The starting design was a 114-residue nanobody (VHH) against the cysteine-rich CPCC protein from Bacillales, modelled on a patch of helices and loops.

Target sequence, possibly a single domain of the protein: MQNLCLVCGYGQLYEPPVDERGISSDEICPCCGFHYGLDDDDIRDGMNVYEKWREDWISGGCLWFSEGRKPPEDWNPVRQLQGASGSLSENKK

Starting design: QVQLVESGGGLVQAEGSLRLSCLVSGDIPRYYRMGWYRQAPGKQREFVARILAAGTTFYADSVRGRFTISKDNSKKTLYLQMGSLQPEDTAVYYCRLDNGRDYWGQGTQVTVSS

Predicted structure:
Amino acid sequence: MQNLCLVCGYGQLYEPPVDERGISSDEICPCCGFHYGLDDDDIRDGMNVYEKWREDWISGGCLWFSEGRKPPEDWNPVRQLQGASGSLSENKK
Amino acid sequence: QVQLVESGGGLVQAEGSLRLSCLVSGDIPRYYRMGWYRQAPGKQREFVARILAAGTTFYADSVRGRFTISKDNSKKTLYLQMGSLQPEDTAVYYCRLDNGRDYWGQGTQVTVSS
Repeated sequence: MQNLCLVCGYGQLYEPPVDERGISSDEICPCCGFHYGLDDDDIRDGMNVYEKWREDWISGGCLWFSEGRKPPEDWNPVRQLQGASGSLSENKK
Repeated sequence: QVQLVESGGGLVQAEGSLRLSCLVSGDIPRYYRMGWYRQAPGKQREFVARILAAGTTFYADSVRGRFTISKDNSKKTLYLQMGSLQPEDTAVYYCRLDNGRDYWGQGTQVTVSS
């Protein structure tokens, strides 16, 4: 099972973003920059934090966030989003 | 390599207003996110507001409607406009920049008297 980012659908996180007990990892998604355990813990607007982050990332041009972790060689953000968009929109925390 | 300097704090009476600034200098990355956090004596540091690269904003429930985060990219400055201030807003306010690495300023004191 891939460790899939709940924001952008990037599939190579080092840890599951949220574990079986509902505890967020401490990982920053290298693709979209979402920091699990911080960005999801700080927002009380509730159910749309992943979606709002995703919308901002898309409108900014789907840029790769991390300077330290490089994108996979065949990384395509449009295909990544299209393959995951229904699941990301409907199955979010 | 990135440096953040907060300013604009001070003493203000309840219901007053302050505007905090955070000047960003050094090797500023092309893509980053910024925010404000605060820490009152004896409490953990807490989130106040965040602004993303394309301008989307988030606020803690305790400040929503009273505070406005904004940025001016040409001046490399992040702002926090604080209105309707209450004594519970008394804290050291910190600027944060996140580009895959976290950078924090040294903080600016805000004191709201009754």

Residues are numbered sequentially along each chain, not by an antibody scheme. The binder leaned mainly on CDR2. Its Leu52, Ala54 and Thr56 gathered around target Asp56, its Phe58 lay against target Ile43, Val49, Lys52 and Trp53, and its Arg50 formed a salt bridge with target Asp39. In CDR1, Tyr31 and Arg33 reached target Phe65, while framework Phe47 and Asp61 met target Ile43 and Arg44, respectively.

All structures and outcomes here were computed, and none came from an assay. Each variant was made from the best design so far, called the template, and compared with it. Edits always refer to the binder.

## Arg30 to Lys

Arg30, in CDR1, had no lasting contact with the target. Following its edit to Lys, predicted binding was essentially unaltered, and the template was kept. The lysine found no steady partner either, so exchanging these positive side chains probably mattered little to the interface.

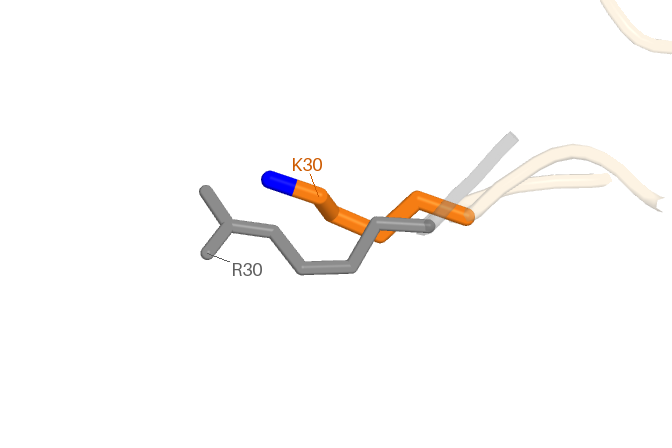
Arg30 to Lys, with the old side chain in gray and the new in orange; target residues, blue in close-ups, are too distant to appear here. These views use one predicted model apiece and draw its polar contacts as dashes; the description keeps to bonds found in a majority of the models.

## Tyr31 to Leu and Ala54 to Ser

Tyr31 rested on target Phe65, and the backbone of Ala54 hydrogen-bonded to target Asp56. Next to the template, this variant was predicted to bind worse, and it was dropped. It could not be placed reliably on the target. A new hydroxyl may have disturbed the bonding around target Asp56, but the effects of the two edits were not separated.

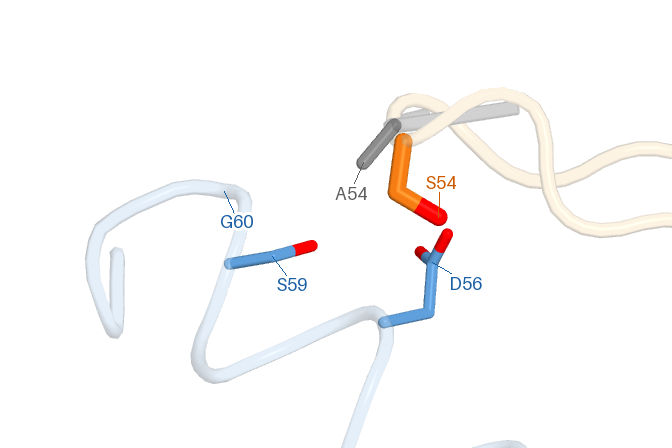
Ala54 to Ser, overlaid on the template's pose, with target Asp56, Ser59 and Gly60.

## Thr56 to Pro

Thr56 lay against target Lys52 and Asp56, hydrogen-bonding to the aspartate through both backbone and side chain. Predicted affinity for the Pro variant went down, so the template stayed. No dependable pose emerged. Proline has neither a backbone NH nor a hydroxyl to offer a carboxylate, which probably accounted for the loss, and its ring may also have bent the loop.

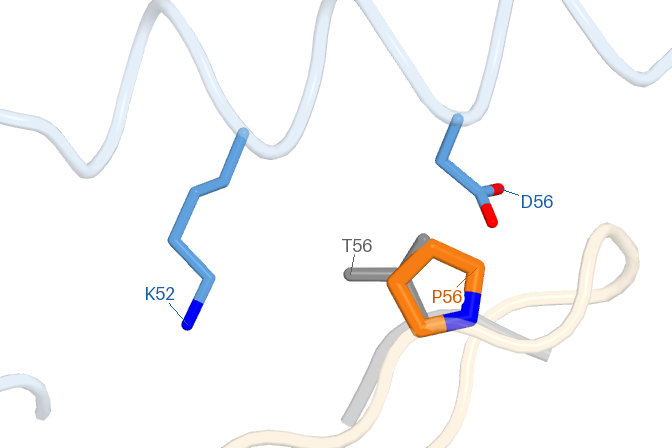
Thr56 to Pro, overlaid on the template's pose, with target Lys52 and Asp56.

## Phe58 to Glu

The ring of Phe58 covered target Ile43, Val49, Lys52 and Trp53. The edit to Glu seemed to diminish predicted affinity and was not kept. The variant's placement was uncertain. This patch is largely nonpolar, and burying a carboxylate there would likely cost more than pairing with the target lysine could repay.

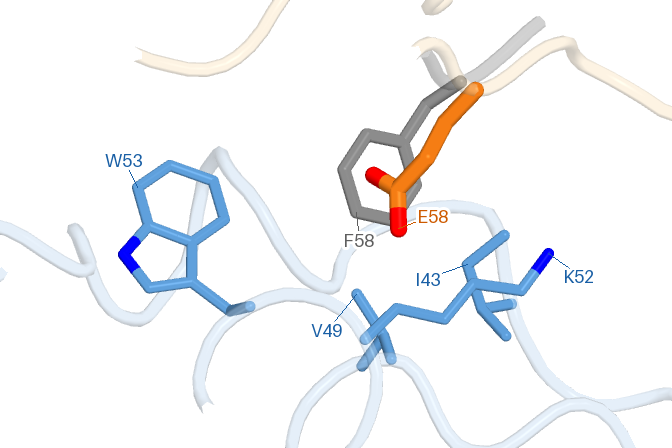
Phe58 to Glu beside target Ile43, Val49, Lys52 and Trp53.

## Gly100 to Met

Gly100, in CDR3, only grazed target Ile28 and Phe65. The prediction flagged the edit to Met as making little difference to affinity, and Gly was retained. The methionine settled against target Ile28, Phe65 and Ser66, while binder Arg50 stopped packing against target Asp39. The gain and loss may have cancelled, or the cost of ordering a flexible side chain may have used up the benefit.

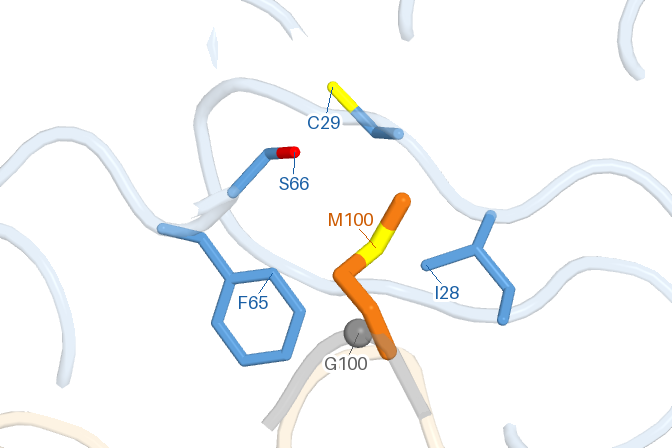
Gly100 to Met with target Ile28, Cys29, Phe65 and Ser66.

## Leu52 to Lys and Ala53 to Thr

Leu52 sat against target Trp53 and Asp56, and Ala53 just brushed the same aspartate. With Lys and Thr in their places, computed binding went down, and both edits were discarded. There was no trustworthy pose to inspect. Lysine may have been a poorer partner than leucine for the target tryptophan, although the branched threonine could also have strained the loop.

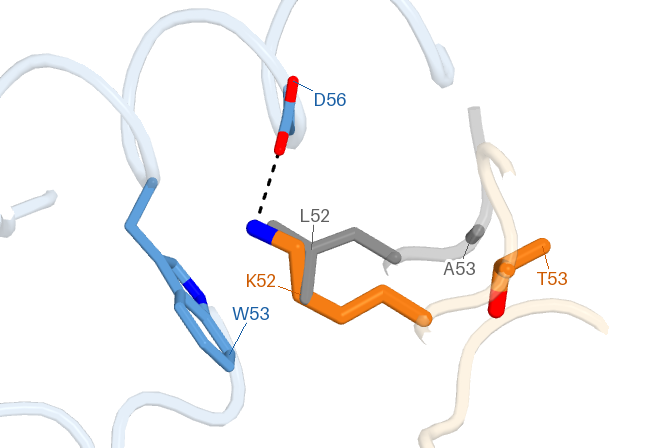
Leu52 to Lys and Ala53 to Thr with target Trp53 and Asp56.

## Thr56 to His and Phe58 to Ser

Thr56 hydrogen-bonded to target Asp56, and Phe58 covered the nonpolar patch around target Ile43 and Val49. Following the edits to His and Ser, predicted binding was reduced, and the template stood. The complex was not modelled with confidence. Serine is too small and polar to replace a phenyl ring, and histidine cannot reproduce threonine's bonding geometry, so either edit could have been responsible.

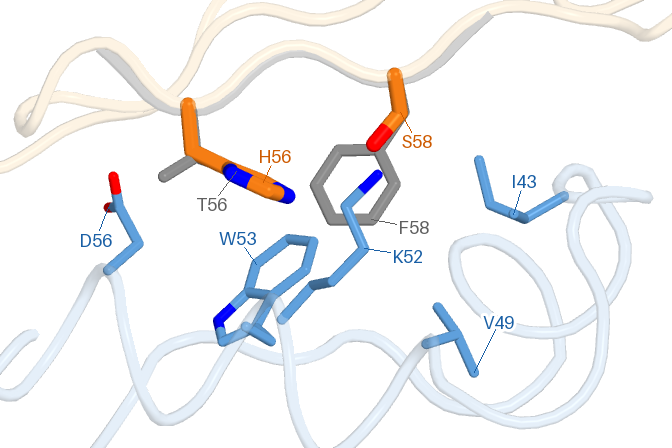
Thr56 to His and Phe58 to Ser, overlaid on the template's pose, with target Ile43, Val49, Lys52, Trp53 and Asp56.

## Thr57 to Gly

Thr57 reached target Lys52 through a backbone hydrogen bond. Compared with the template, the Gly variant was predicted to bind worse and was set aside. Its pose remained unresolved. The contacts did not explain the loss, since glycine can make the same backbone bond. Added flexibility between binder Thr56 and Phe58 was one possible cause.

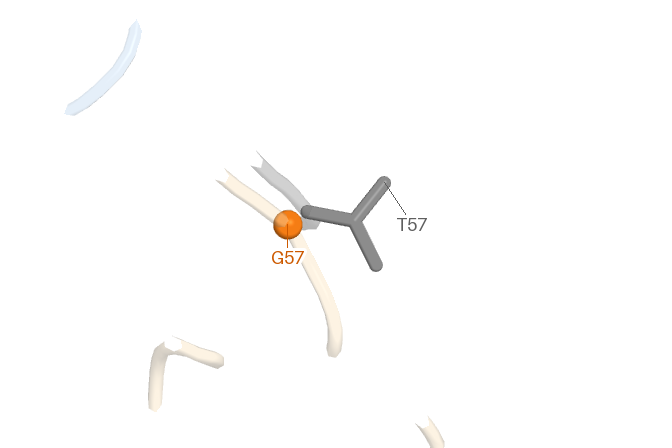
Thr57 to Gly, with no target residue near enough to be drawn.

## Arg50 to Ile and Arg101 to Ser

Arg50 lay against target Trp53 and Asp39, forming a salt bridge with the latter, whereas Arg101 in CDR3 had no persistent contact. Predicted affinity for this variant went up, and it became the template.

Ile50 packed against target Ile43, and Ser101 still had no steady partner. Binder Tyr37 gained a hydrogen bond to target Asp42, and binder Ala54 now packed against target Asp56. In exchange, binder Thr57 lost its bond to target Lys52, and binder Phe58 left target Trp53. A compact nonpolar residue at position 50 may have allowed a better seating that outweighed the salt bridge, though neither edit was tested alone.

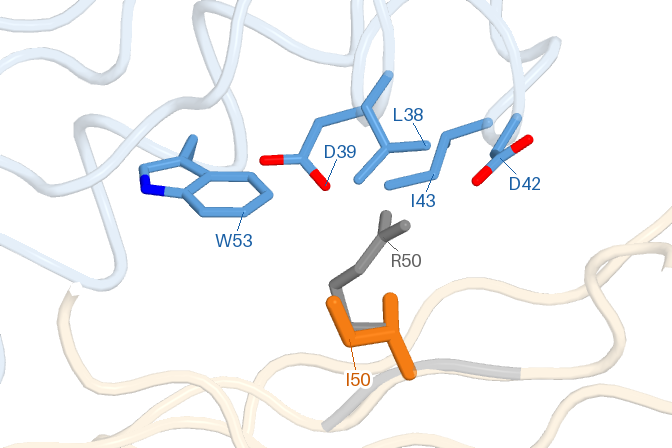
Arg50 to Ile with target Leu38, Asp39, Asp42, Ile43 and Trp53.

## Ala53 to Asp and Phe58 to Tyr

Ala53 made glancing contact with target Asp56, and Phe58 now rested on target Ile43, Val49 and Lys52. The edits to Asp and Tyr seemed to diminish predicted affinity sharply, and neither was kept. No reliable placement was found. The new aspartate may have repelled target Asp56, and the tyrosine hydroxyl may have fitted poorly into the nonpolar patch.

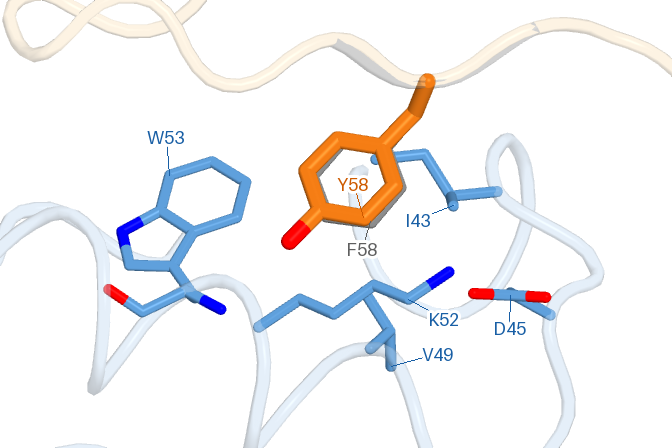
Phe58 to Tyr, overlaid on the template's pose, with target Ile43, Asp45, Val49, Lys52 and Trp53.

## Ala54 to Asp and Phe58 to Pro

Ala54 nestled against target Asp56 and Ser59, with its backbone bonded to the aspartate, while Phe58 covered target Ile43, Val49 and Lys52. The prediction flagged a large affinity loss for this pair, and the template was retained. The pose was uncertain. Plausible causes were a negative charge beside target Asp56, the missing aromatic ring, and distortion of the binder's strand by proline.

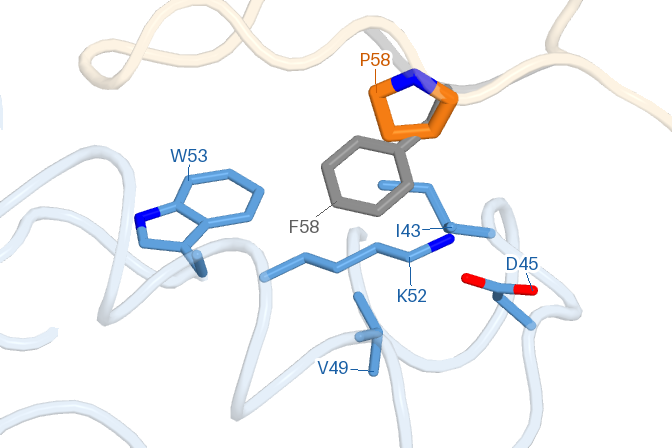
Phe58 to Pro, overlaid on the template's pose, with target Ile43, Asp45, Val49, Lys52 and Trp53.

## Tyr31 to His and Thr56 to Ile

In this template Tyr31 lay on target Leu63 and Phe65, and Thr56 still hydrogen-bonded to target Asp56. With His and Ile substituted, computed binding went down steeply, and the variant was dropped. It gave no dependable structure of the complex. Isoleucine keeps threonine's branching but lacks its hydroxyl, which probably hurt at the aspartate. The more polar histidine may also have suited its nonpolar neighbours less well.

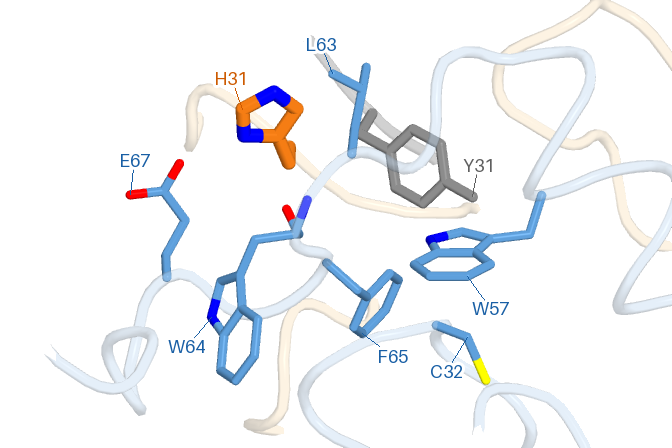
Tyr31 to His with target residues including Trp57, Leu63, Trp64 and Phe65.

## Gly55 to Trp

Gly55, in the CDR2 turn, made a backbone hydrogen bond to target Asp56. Following the edit to Trp, predicted binding was greatly reduced, so Gly stayed. The variant could not be positioned with confidence. Glycine readily adopts backbone angles that other residues resist, and a bulky replacement likely deformed the turn around the aspartate.

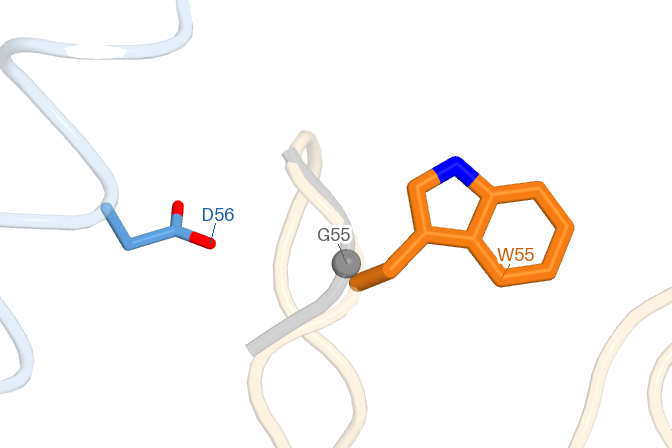
Gly55 to Trp beside target Asp56.

## Ala53 to Tyr

Ala53 scarcely reached target Asp56. Next to the template, the Tyr variant was predicted to bind far better, and it became the new template.

The backbone of Tyr53 hydrogen-bonded to target Asp56, and the residue packed against target Gly60 and Leu63. As the only edit, it could be credited with the gain. A glycine in a helix leaves room on the surface, and the ring probably filled that space beside the target leucine while steadying the loop on the aspartate.

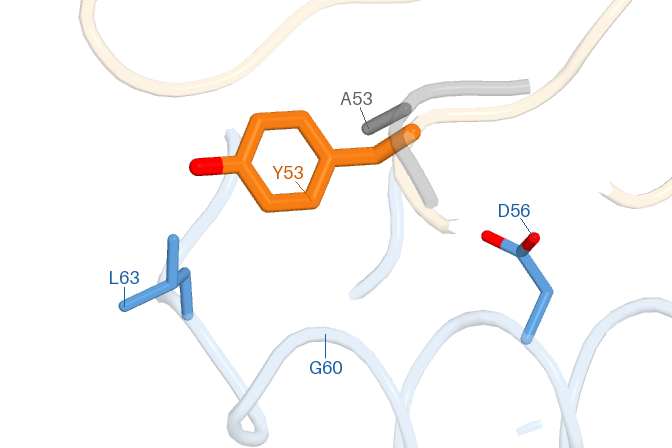
Ala53 to Tyr with target Asp56, Gly60 and Leu63.

## Tyr31 to Leu and Asn99 to Ser

Tyr31 rested on target Leu63 and Phe65, and Asn99 in CDR3 hydrogen-bonded to target Glu67. Predicted affinity for this variant went up, and both edits were carried forward.

Leu31 kept the same nonpolar partners, while Ser99 gave up the hydrogen bond and only skimmed target Phe65. Binder Tyr37 added packing against target Asp42, and binder Asp98 came near the like-charged target Asp39. These mixed changes did not clearly explain the gain. Tyr31 to Leu had also appeared in an earlier variant with weaker predicted binding, so either its partner edit or the surrounding template presumably made the difference.

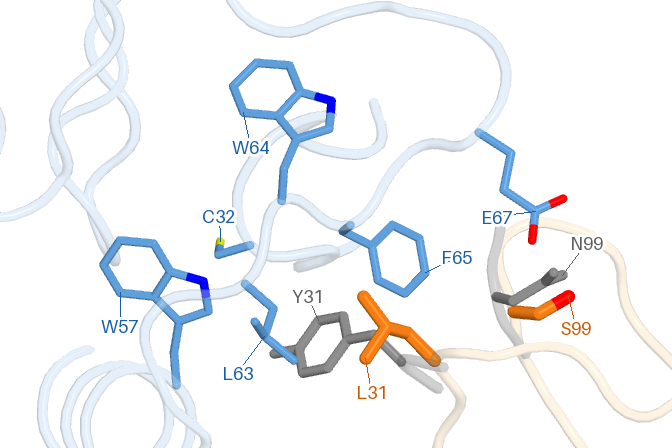
Tyr31 to Leu and Asn99 to Ser with target residues including Leu63, Phe65 and Glu67.

## Gly55 to Tyr and Ser99 to Met

Gly55 bonded through its backbone to target Asp56, and Ser99 lightly touched target Phe65. The edits to Tyr and Met seemed to diminish predicted affinity severely and were not adopted. No reliable pose was obtained. The resemblance to Gly55 to Trp suggested that the turn again could not accommodate a large ring, although the methionine may have contributed.

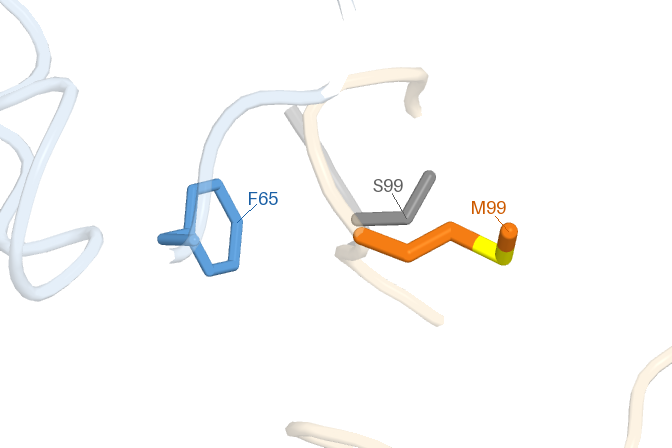
Ser99 to Met, overlaid on the template's pose, with target Phe65.

## Arg96 to Pro

Arg96, at the base of CDR3, had marginal contact with target Leu38 and Asp42. The prediction flagged an affinity loss for the edit to Pro, and the template was kept. Pro96 made no sustained contact. Binder Tyr37 lost its packing against target Asp42, and binder Asp98 was no longer close to target Asp39. Proline may have distorted the base of the loop enough to outweigh any relief from charge repulsion.

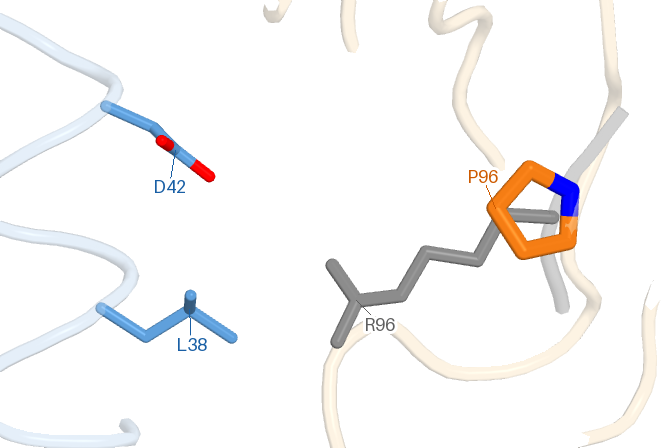
Arg96 to Pro with target Leu38 and Asp42.

## The resulting design

The best design overall carried Tyr31 to Leu, Arg50 to Ile, Ala53 to Tyr, Asn99 to Ser and Arg101 to Ser. It was predicted to bind far better than the starting design, and its interface was modelled with confidence.

Final sequence: QVQLVESGGGLVQAEGSLRLSCLVSGDIPRLYRMGWYRQAPGKQREFVAIILYAGTTFYADSVRGRFTISKDNSKKTLYLQMGSLQPEDTAVYYCRLDSGSDYWGQGTQVTVSS

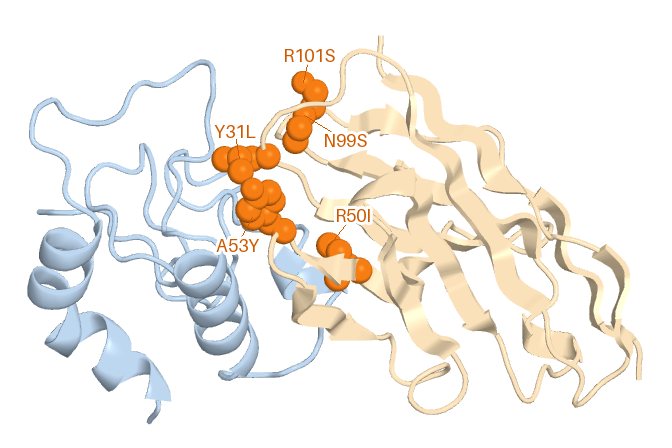
The whole final complex, with the target in pale blue, the binder in pale orange and the side chains that differ from the start as orange spheres.

## What the predictions favored

The predictions favored a CDR2 turn wrapped around target Asp56, held by the backbone of binder residues 53 to 56 and the hydroxyl of Thr56. They preferred small residues at binder positions 54 and 55, namely Ala and Gly, and a tyrosine at 53 reaching target Gly60 and Leu63. That tyrosine was the only gain traced to a single edit.

Around the turn they favored nonpolar binder side chains: Phe58 on target Ile43, Val49 and Lys52, Leu52 on target Trp53, Phe47 and Ile50 on target Ile43, and Leu31 on target Leu63 and Phe65. Support for Ile50 and Leu31 came only from paired edits. At the acidic edge, binder Arg33 formed a salt bridge with target Asp39 and binder Tyr37 hydrogen-bonded to target Asp42, though neither position was varied.

Single edits argued against Trp at binder position 55, Pro at 56 or 96, Gly at 57 and Glu at 58. Paired edits suggested, less firmly, avoiding Lys at 52, Asp at 53 or 54, and the other replacements tried for Thr56 and Phe58. Peripheral edits at 30 and 100 made little difference. Overall, the predictions favored keeping the CDR2 turn and its hydrogen bonds intact while extending packing onto the target surface beside it.